# Mutational analysis of a nanobody designed against a Sulfurovum HMA domain-containing protein

The target is an HMA domain-containing protein from an unclassified Sulfurovum, and the sequence used may represent a single domain.

Target sequence: MIQKTVNKTAQGVDIHFTGSVDKTKIFTMVENCSHGKCDCMKEDTKRKIKEMHVEDLGDGEIKIVLTGDIEKQEINEAIQRSKVL

The binder is a 117-residue nanobody (VHH) with this starting sequence: QVQLQESGGGLVQAGGSLRLSCKASGIIFSRYFVTWYRQAPGKERELVALIDSRGSGGTVDSVKGRFTISRDNVQNTVYLEMNNLKPEDTAVYYCNAFRIMSRPDYWGQGTQVTVSS

Here is the predicted structure of the unmutated complex.
């Protein structure tokens, strides 16, 4: 089972995926949300994201690093709404 | 005008190797995510690999250990190195480039990869 943990950082928010991570789903989510095709994020949240990076940590762990004036809660709510994850 | 051009496809025997290139004009790839997709006849287009602007990312599990994605920002090019090719890899391969929260994304016209048994 995949676990999803959102952490506030100095530059924004990190999303840490652990467990049985499906890279296809993670990469698809990254692309969809970057294009604004993702219904999971509110428009205000989308406008505040300045950078996104994908870090493959090995052993079934992936971290997505978001830079911007964003908060942990709005990203947690977006993840809960995601139809891909 | 932005243009992505794939190259490096062709006919190869099973077990062989190819390196695909996606070269951009009109944009500077260093701020772009690049994905490779493939589409076999009669099937939906599927994601194969992603590389972010810093060169991090990778391939989906179905091609793990066989395909490698990389980028060369000096050449404004992204590569998909394909090893140990199988007939199931036969498809048209497309590159796609996008920036975070920006439209439009850009697509290449595709390059055919055919793997004979």
């Amino acid at each position: 089972m995949i676990q999803k943990t959102v952490n506030k950082t100095a530059q924004g928010v990190d999303i840490h995926f652990t467990g049985s991570v499906d890279k296809t789903k993670i990469f698809t989510m990254v692309e969809n949300c970057s294009h604004g095709k993702c219904d999971c994020m509110k428009e205000d949240t989308k406008r505040k994201i300045k950078e996104m990076h994908v870090e493959d940590l090995g052993d079934g762990e992936i971290k997505i690093v978001l830079t911007g004036d964003i908060e942990k809660q709005e990203i947690n709510e977006a993840i809960q709404r995601s139809k891909v994850l | 005008q932005v243009q992505l051009q794939e190259s490096g496809g062709g006919l190869v025997q099973a077990g062989g190797s190819l390196r695909l290139s996606c070269k951009a004009s009109g944009i500077i790839f260093s701020r772009y995510f690049v994905t490779w997709y493939r589409q076999a006849p009669g099937k939906e287009r599927e994601l194969v690999a992603l590389i972010d602007s810093r060169g991090s990312g990778g391939t989906v599990d179905s091609v793990k250990g066989r395909f490698t994605i990389s980028r060369d920002n000096v050449q404004n090019t992204v590569y998909l190195e394909m090893n140990n090719l199988k007939p199931e890899d036969t498809a048209v391969y497309y590159c796609n480039a996008f920036r975070i929260m920006s439209r439009p994304d850009y697509w290449g016209q595709g390059t055919q990869v055919t793997v004979s048994s």

The site on the target comprises a helical face, including F27, V30, E31, S34 and H35, and a neighbouring strand, including E51 to V54. Both chains are numbered sequentially, without an antibody numbering scheme. All structures and binding effects described here are computed predictions, and none is measured. Each mutant is built on and compared with the baseline, the best design up to that point.

## L50A/R54I

In the binder's CDR2, L50 rests against target F27, while R54 lies against target H53 and hydrogen-bonds to it. The double mutant scores below the baseline and has no reliably modelled binding mode. Alanine's shorter reach or the loss of arginine's polar group could be responsible.

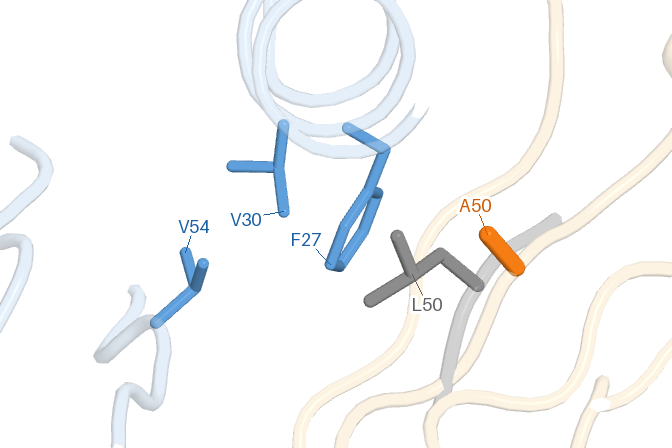
L50A is shown with the old side chain in gray, the new one in orange, and target F27, V30 and V54 in blue. Throughout, dashed lines are the polar contacts of just the one model drawn; the text follows the consensus of the predictions, so the two can differ.

## L50N/M101L/R103T

Binder L50 contacts target F27. In CDR3, M101 touches target C33, S34 and K46 and shares a backbone hydrogen bond with S34, whereas R103 only grazes H35. Replacing all three is predicted to be severely damaging. The complex cannot be placed with confidence, but a polar asparagine beside the F27 ring is one plausible cost.

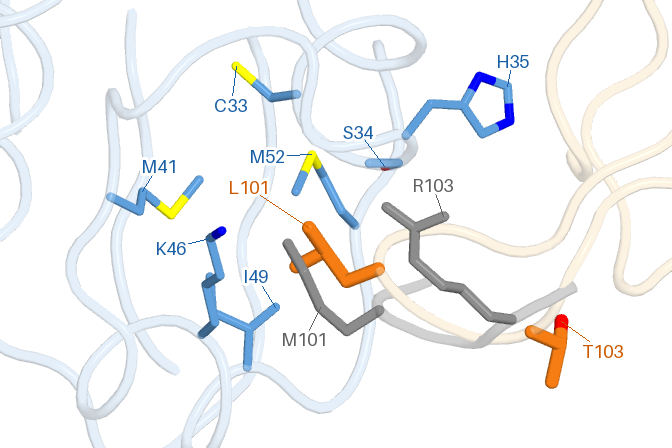
M101L and R103T are shown with target C33, S34, H35, M41 and K46.

## G57W

Binder G57, in CDR2, has only marginal contact with target F27, V54 and D56. Tryptophan is predicted to be tolerated, scoring about level with the baseline, and is not adopted. It merely brushes target K23 and F27. CDR3 gains packing with target I49 and M41, perhaps offsetting lost framework contacts with F27 and T24 and the lost hydrogen bond from binder R54 to H53.

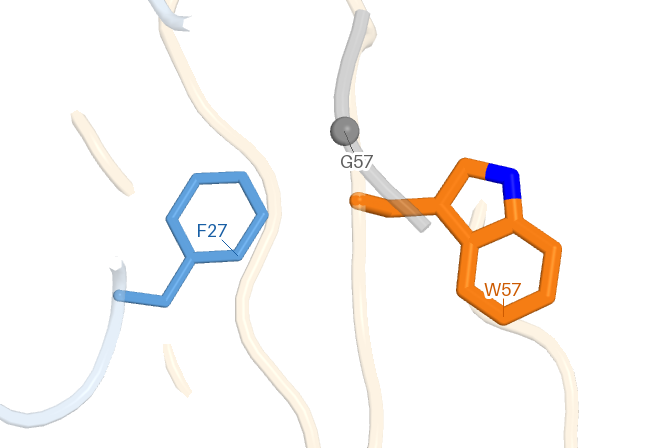
G57W is shown with target F27.

## F33W/N96T

Binder F33, in CDR1, sits against target V30 and M52, and N96, in CDR3, lightly touches E31. This mutant scores below the baseline, and its docking is uncertain. The larger indole may fit poorly, although its effect cannot be separated from that of N96T.

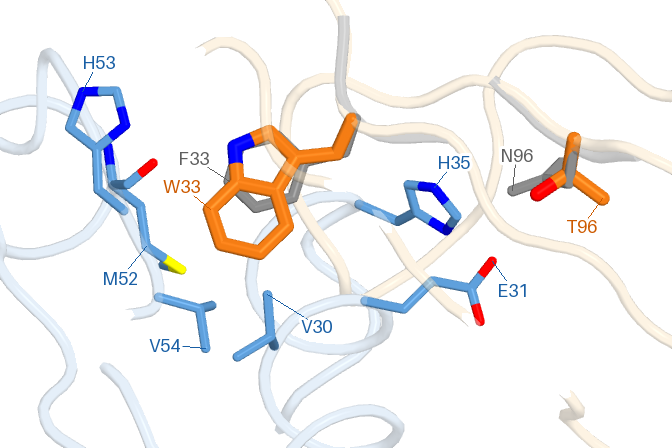
F33W/N96T is overlaid on the baseline pose, with target V30, E31, H35 and M52.

## F98S

The ring of binder F98, in CDR3, lies across target E31, S34 and H35. Serine scores about the same and is not carried forward. It hydrogen-bonds to S34 and still contacts S34 and H35, suggesting that a polar interaction can compensate for lost aromatic surface on this polar patch.

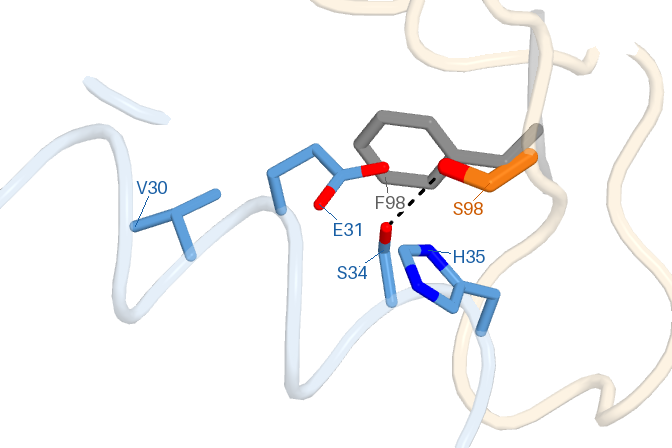
F98S is shown with target V30, E31, S34 and H35.

## N96G

Binder N96 scarcely reaches target E31. Removing its side chain is predicted to be damaging and leaves no dependable model of the complex. So faint a contact does not explain the result; glycine may loosen the base of CDR3.

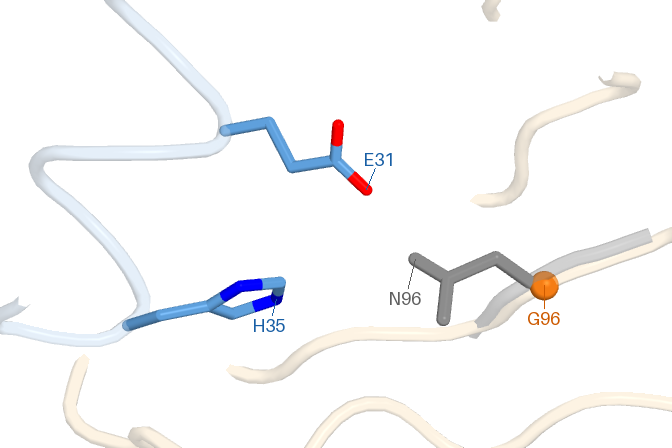
N96G is overlaid on the baseline pose, with target E31 and H35.

## F98Y/M101F

In CDR3, F98 covers target E31, S34 and H35, and M101 meets C33, S34 and K46. The mutant scores above the baseline and replaces it.

Y98 keeps the ring contacts and adds a hydrogen bond to E31. F101 retains methionine's partners and also reaches target M41 and I49, hydrophobic residues well suited to a phenyl ring. The binder shifts, bringing its F33 and D52 onto target F27 and its S56 into a hydrogen bond with K23, while framework packing on F27 and T24 is lost. Either mutation, or both, may supply the benefit.

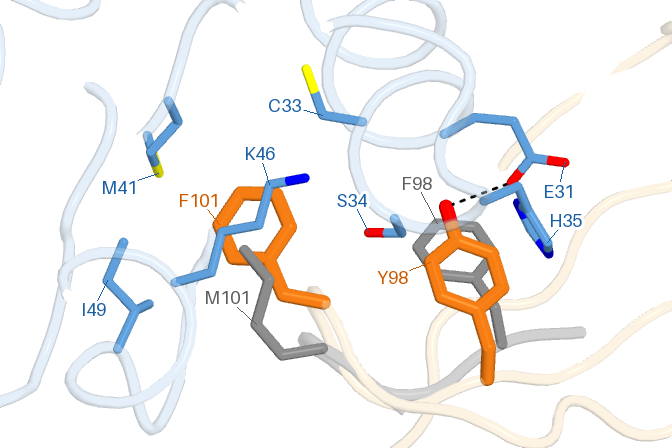
F98Y/M101F is shown with target E31, S34, H35, M41, K46 and I49.

## Y32N/S56G/I100L

Binder Y32, in CDR1, has no persistent target contact. S56, in CDR2, hydrogen-bonds to target K23 and the V54 backbone, and I100, in CDR3, touches V30, E51 and M52. The combination is predicted to be advantageous and becomes the baseline.

L100 exchanges V30 for S34, G56 gives up serine's hydrogen bonds, and N32 still makes no steady contact. Binder D52 gains a hydrogen bond to target H53, and framework L47 returns to F27. Glycine may let CDR2 settle along the strand, but no single mutation can be credited.

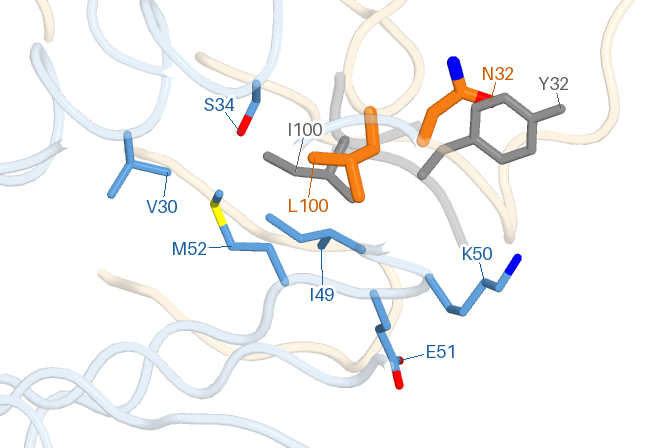
I100L and Y32N are shown with target V30, S34, E51 and M52.

## L50I

Binder L50 now contacts target F27 and V30. Its isomer isoleucine scores above the baseline and is carried forward. I50 keeps F27 and touches E31 in place of V30. Framework D61 gains a hydrogen bond to the target K23 backbone, while binder T59 loses its bond to that residue. Branching closer to the backbone probably fits this helical surface better while preserving hydrophobicity.

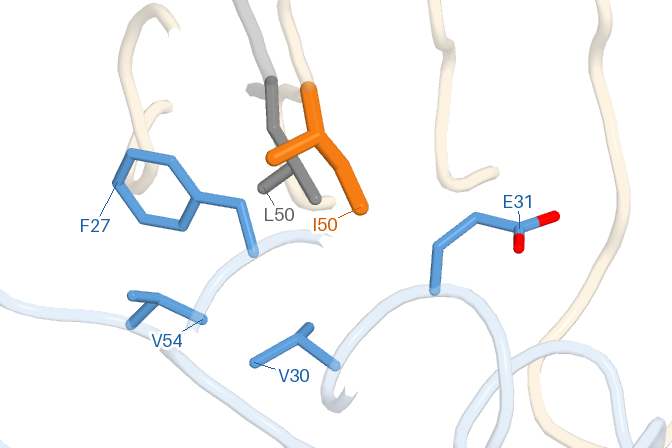
L50I is shown with target F27, V30, E31 and V54.

## I50L/S53G/F101L

In CDR2, I50 contacts target F27 and E31, and S53 grazes E51. Binder F101 nestles among target S34, M41, K46 and I49. The triple mutant scores far below the baseline.

L101 preserves the backbone hydrogen bond with S34 but packs only against K46. L50 returns to F27 and V30, and G53 has no lasting contact. Withdrawal from M41 and I49 probably compounds the cost of reversing L50I.

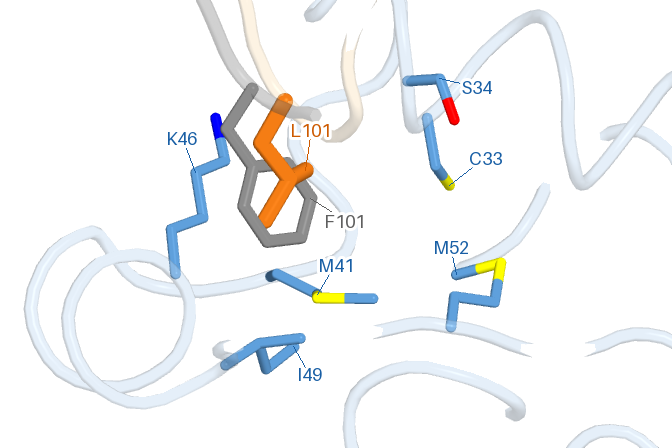
F101L is shown with target S34, M41, K46 and I49.

## L100G

Binder L100 spans target S34 on the helix and E51 and M52 on the strand. Glycine here is predicted to be severely damaging. Only a faint contact with S34 survives, and binder F33, I50 and R54 also lose packing. The side chain appears to fill the space between helix and strand and to steady the surrounding interface.

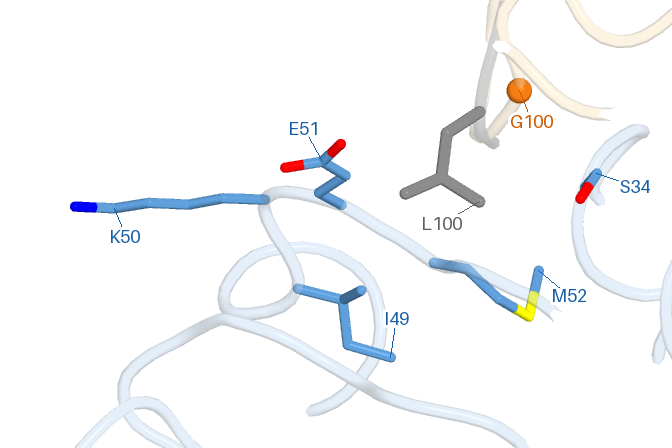
L100G is shown with target S34, I49, K50, E51 and M52.

## F33M/I50L/G56V

Binder F33 lies against target S34 and M52, I50 meets F27 and E31, and G56 skims H53 and V54. Together the mutations score far below the baseline, with no trustworthy binding geometry. Loss of the aromatic ring, reversal of L50I and a more constrained CDR2 could each contribute.

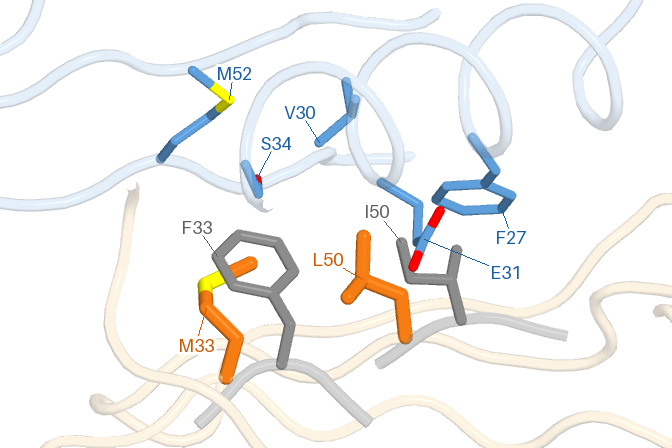
I50L and F33M are shown with target F27, V30, E31, S34 and M52.

## D52G

Binder D52, in CDR2, rests on target H53 and hydrogen-bonds to both H53 and the V54 backbone. The mutation is predicted to be damaging. G52 makes no stable contact, and binder R54 also loses its packing on H53. The carboxylate likely anchors this part of the loop to the strand.

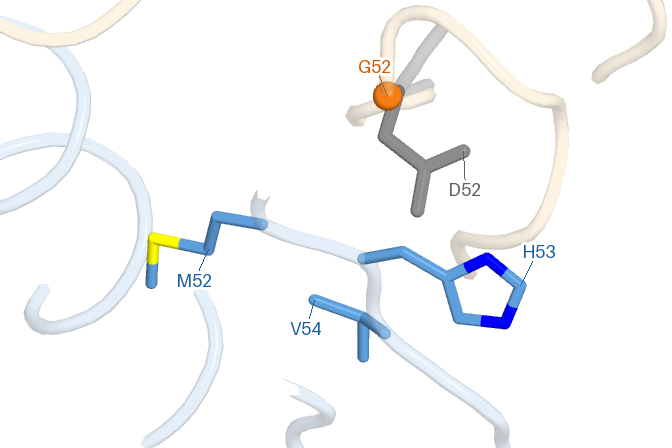
D52G is shown with target M52, H53 and V54.

## R54S/G58W

In CDR2, R54 lies along target E51 and H53 and forms a salt bridge with E51, while G58 just reaches F27. This pair scores far below the baseline. S54 loses the salt bridge and scarcely touches either partner. W58 contacts target F27, V30 and V54, but binder I50 leaves F27 and G57 loses its backbone hydrogen bond with V54. Both lost charge pairing and crowding are plausible causes.

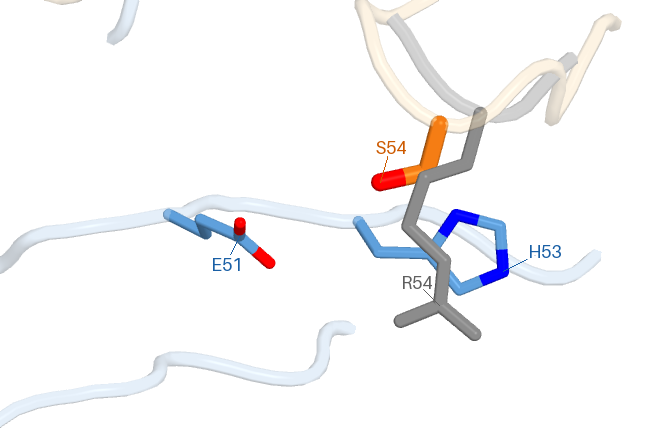
R54S is shown with target E51 and H53.

## I50L/S102L

Binder I50 touches target F27 and E31, and S102, in CDR3, brushes H35. The mutant scores below the baseline. L50 again exchanges E31 for V30, binder D61 loses its bond to the target K23 backbone, and L102 only grazes S34. Reversing L50I may be enough to account for the decline.

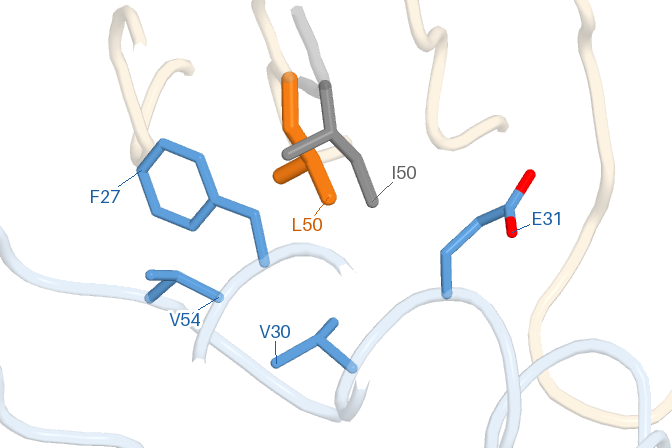
I50L is shown with target F27, V30, E31 and V54.

## G56S/G58T

These CDR2 glycines touch the target only lightly, G56 at H53 and V54 and G58 at F27. Giving both a side chain is predicted to be severely damaging.

S56 hydrogen-bonds to the V54 backbone, and T58 contacts target K23, T24 and F27, with a hydrogen bond to T24. However, binder L47 leaves F27, and G57 loses its backbone pairing with V54. The new interactions seem to displace more valuable ones.

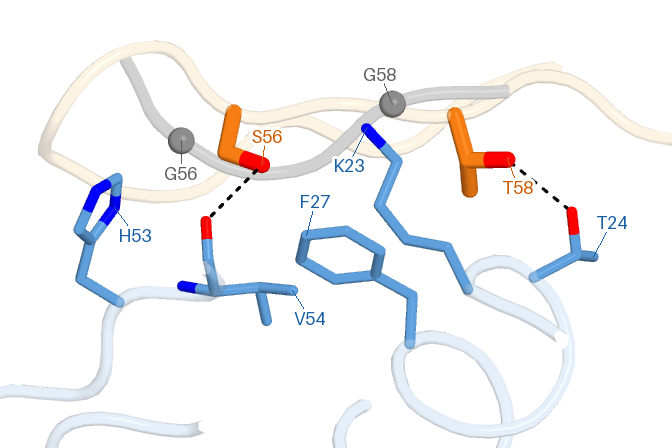
G56S/G58T is shown with target K23, T24, F27, H53 and V54.

## G58W

Binder G58, at the fringe of target F27, is here mutated alone. Tryptophan scores far below the baseline. W58 lies against target K23, T24 and F27 and hydrogen-bonds to T24, but the binder shifts, separating its F33 from S34, L47 from F27 and R54 from E51. G58W thus suffices for a large penalty without R54S, probably because the baseline pose leaves little room for a side chain here.

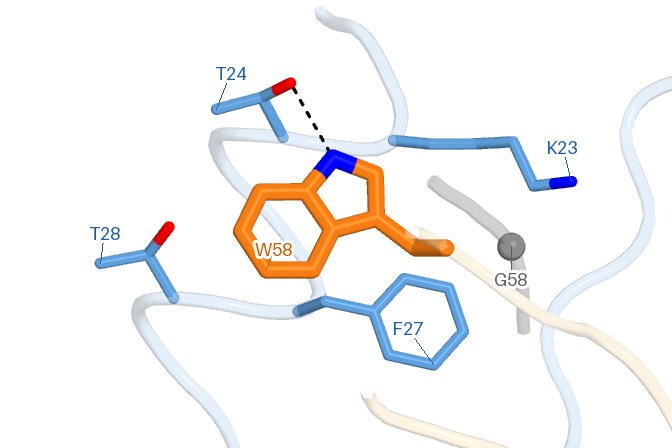
G58W is shown with target K23, T24, F27 and T28.

## I50F

Binder I50 sits against target F27 and E31. Phenylalanine is predicted to be damaging. The ring keeps F27 but extends to target K23 and T24 instead of E31, and binder D61 loses its bond to the K23 backbone. Shape therefore seems to matter here in addition to hydrophobicity.

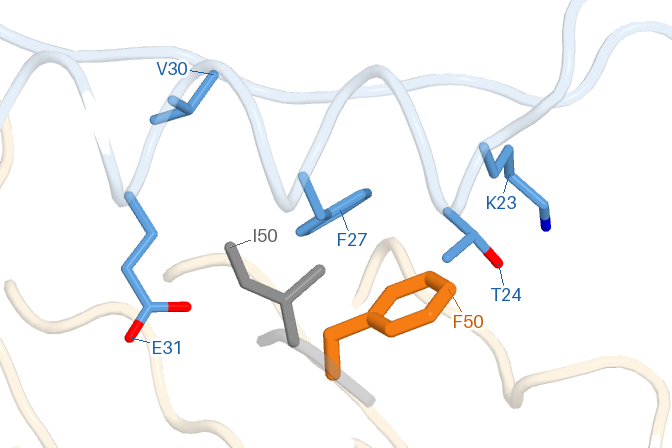
I50F is shown with target K23, T24, F27, V30 and E31.

## G58Y/N96Q/F101D

Binder G58 and N96 make glancing contacts with target F27 and H35, respectively, while F101 engages S34, M41, K46 and I49. The mutant scores far below the baseline, and its binding mode is unresolved. Bulk at position 58 and a charge beside hydrophobic M41 and I49 are likely liabilities, though none of these mutations is tested alone.

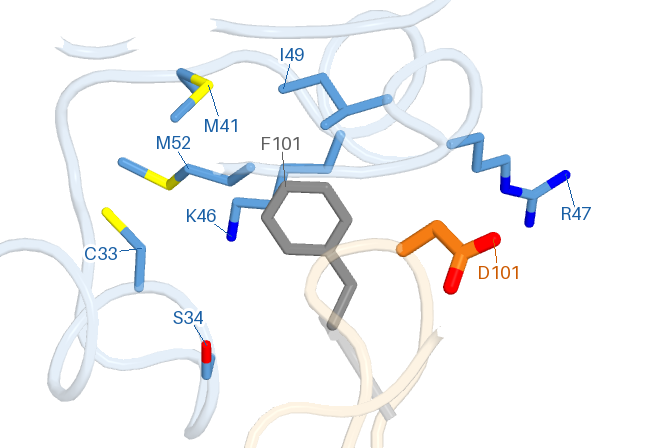
F101D is shown with target S34, M41, K46, R47 and I49.

## Y32N/L50I/S56G/F98Y/I100L/M101F

The best design overall combines F98Y/M101F, Y32N/S56G/I100L and L50I. It scores far above the starting nanobody, and its interface is predicted with confidence.

Final sequence: QVQLQESGGGLVQAGGSLRLSCKASGIIFSRNFVTWYRQAPGKERELVAIIDSRGGGGTVDSVKGRFTISRDNVQNTVYLEMNNLKPEDTAVYYCNAYRLFSRPDYWGQGTQVTVSS

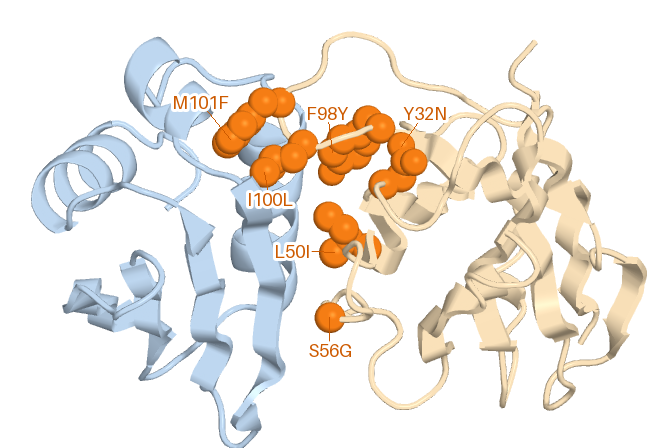
The final complex is shown with the target in pale blue, the binder in pale orange, and side chains that differ from the start as orange spheres.

## What the predictions favor

Between the target's helical face and strand, the predictions favor substantial hydrophobic side chains. Binder L100 and F33 each bridge target S34 and M52, while aromatic F101 reaches M41 and I49. Binder position 98 appears more permissive: serine is tolerated in the starting design, and tyrosine offers both packing and hydrogen bonding to the polar patch of target E31, S34 and H35.

At target F27, isoleucine is preferred to leucine or phenylalanine at binder position 50. The framework adds support, with L47 against F27, Y37 hydrogen-bonded to E31, and V60 and D61 at T24. The strand favors polar partners: binder D52 bonds to target H53 and V54, and G57 pairs with the V54 backbone. Binder R54 forms a salt bridge with E51, although its contribution is never isolated.

The predictions argue against glycine at binder positions 52, 96 and 100, and against bulk at position 58. Replacing F33 or F101, or adding a side chain at 56, also fares poorly, though only in combination with other mutations. Added contacts are a poor bargain when they displace the modelled packing on target F27 or the backbone pairing with the strand.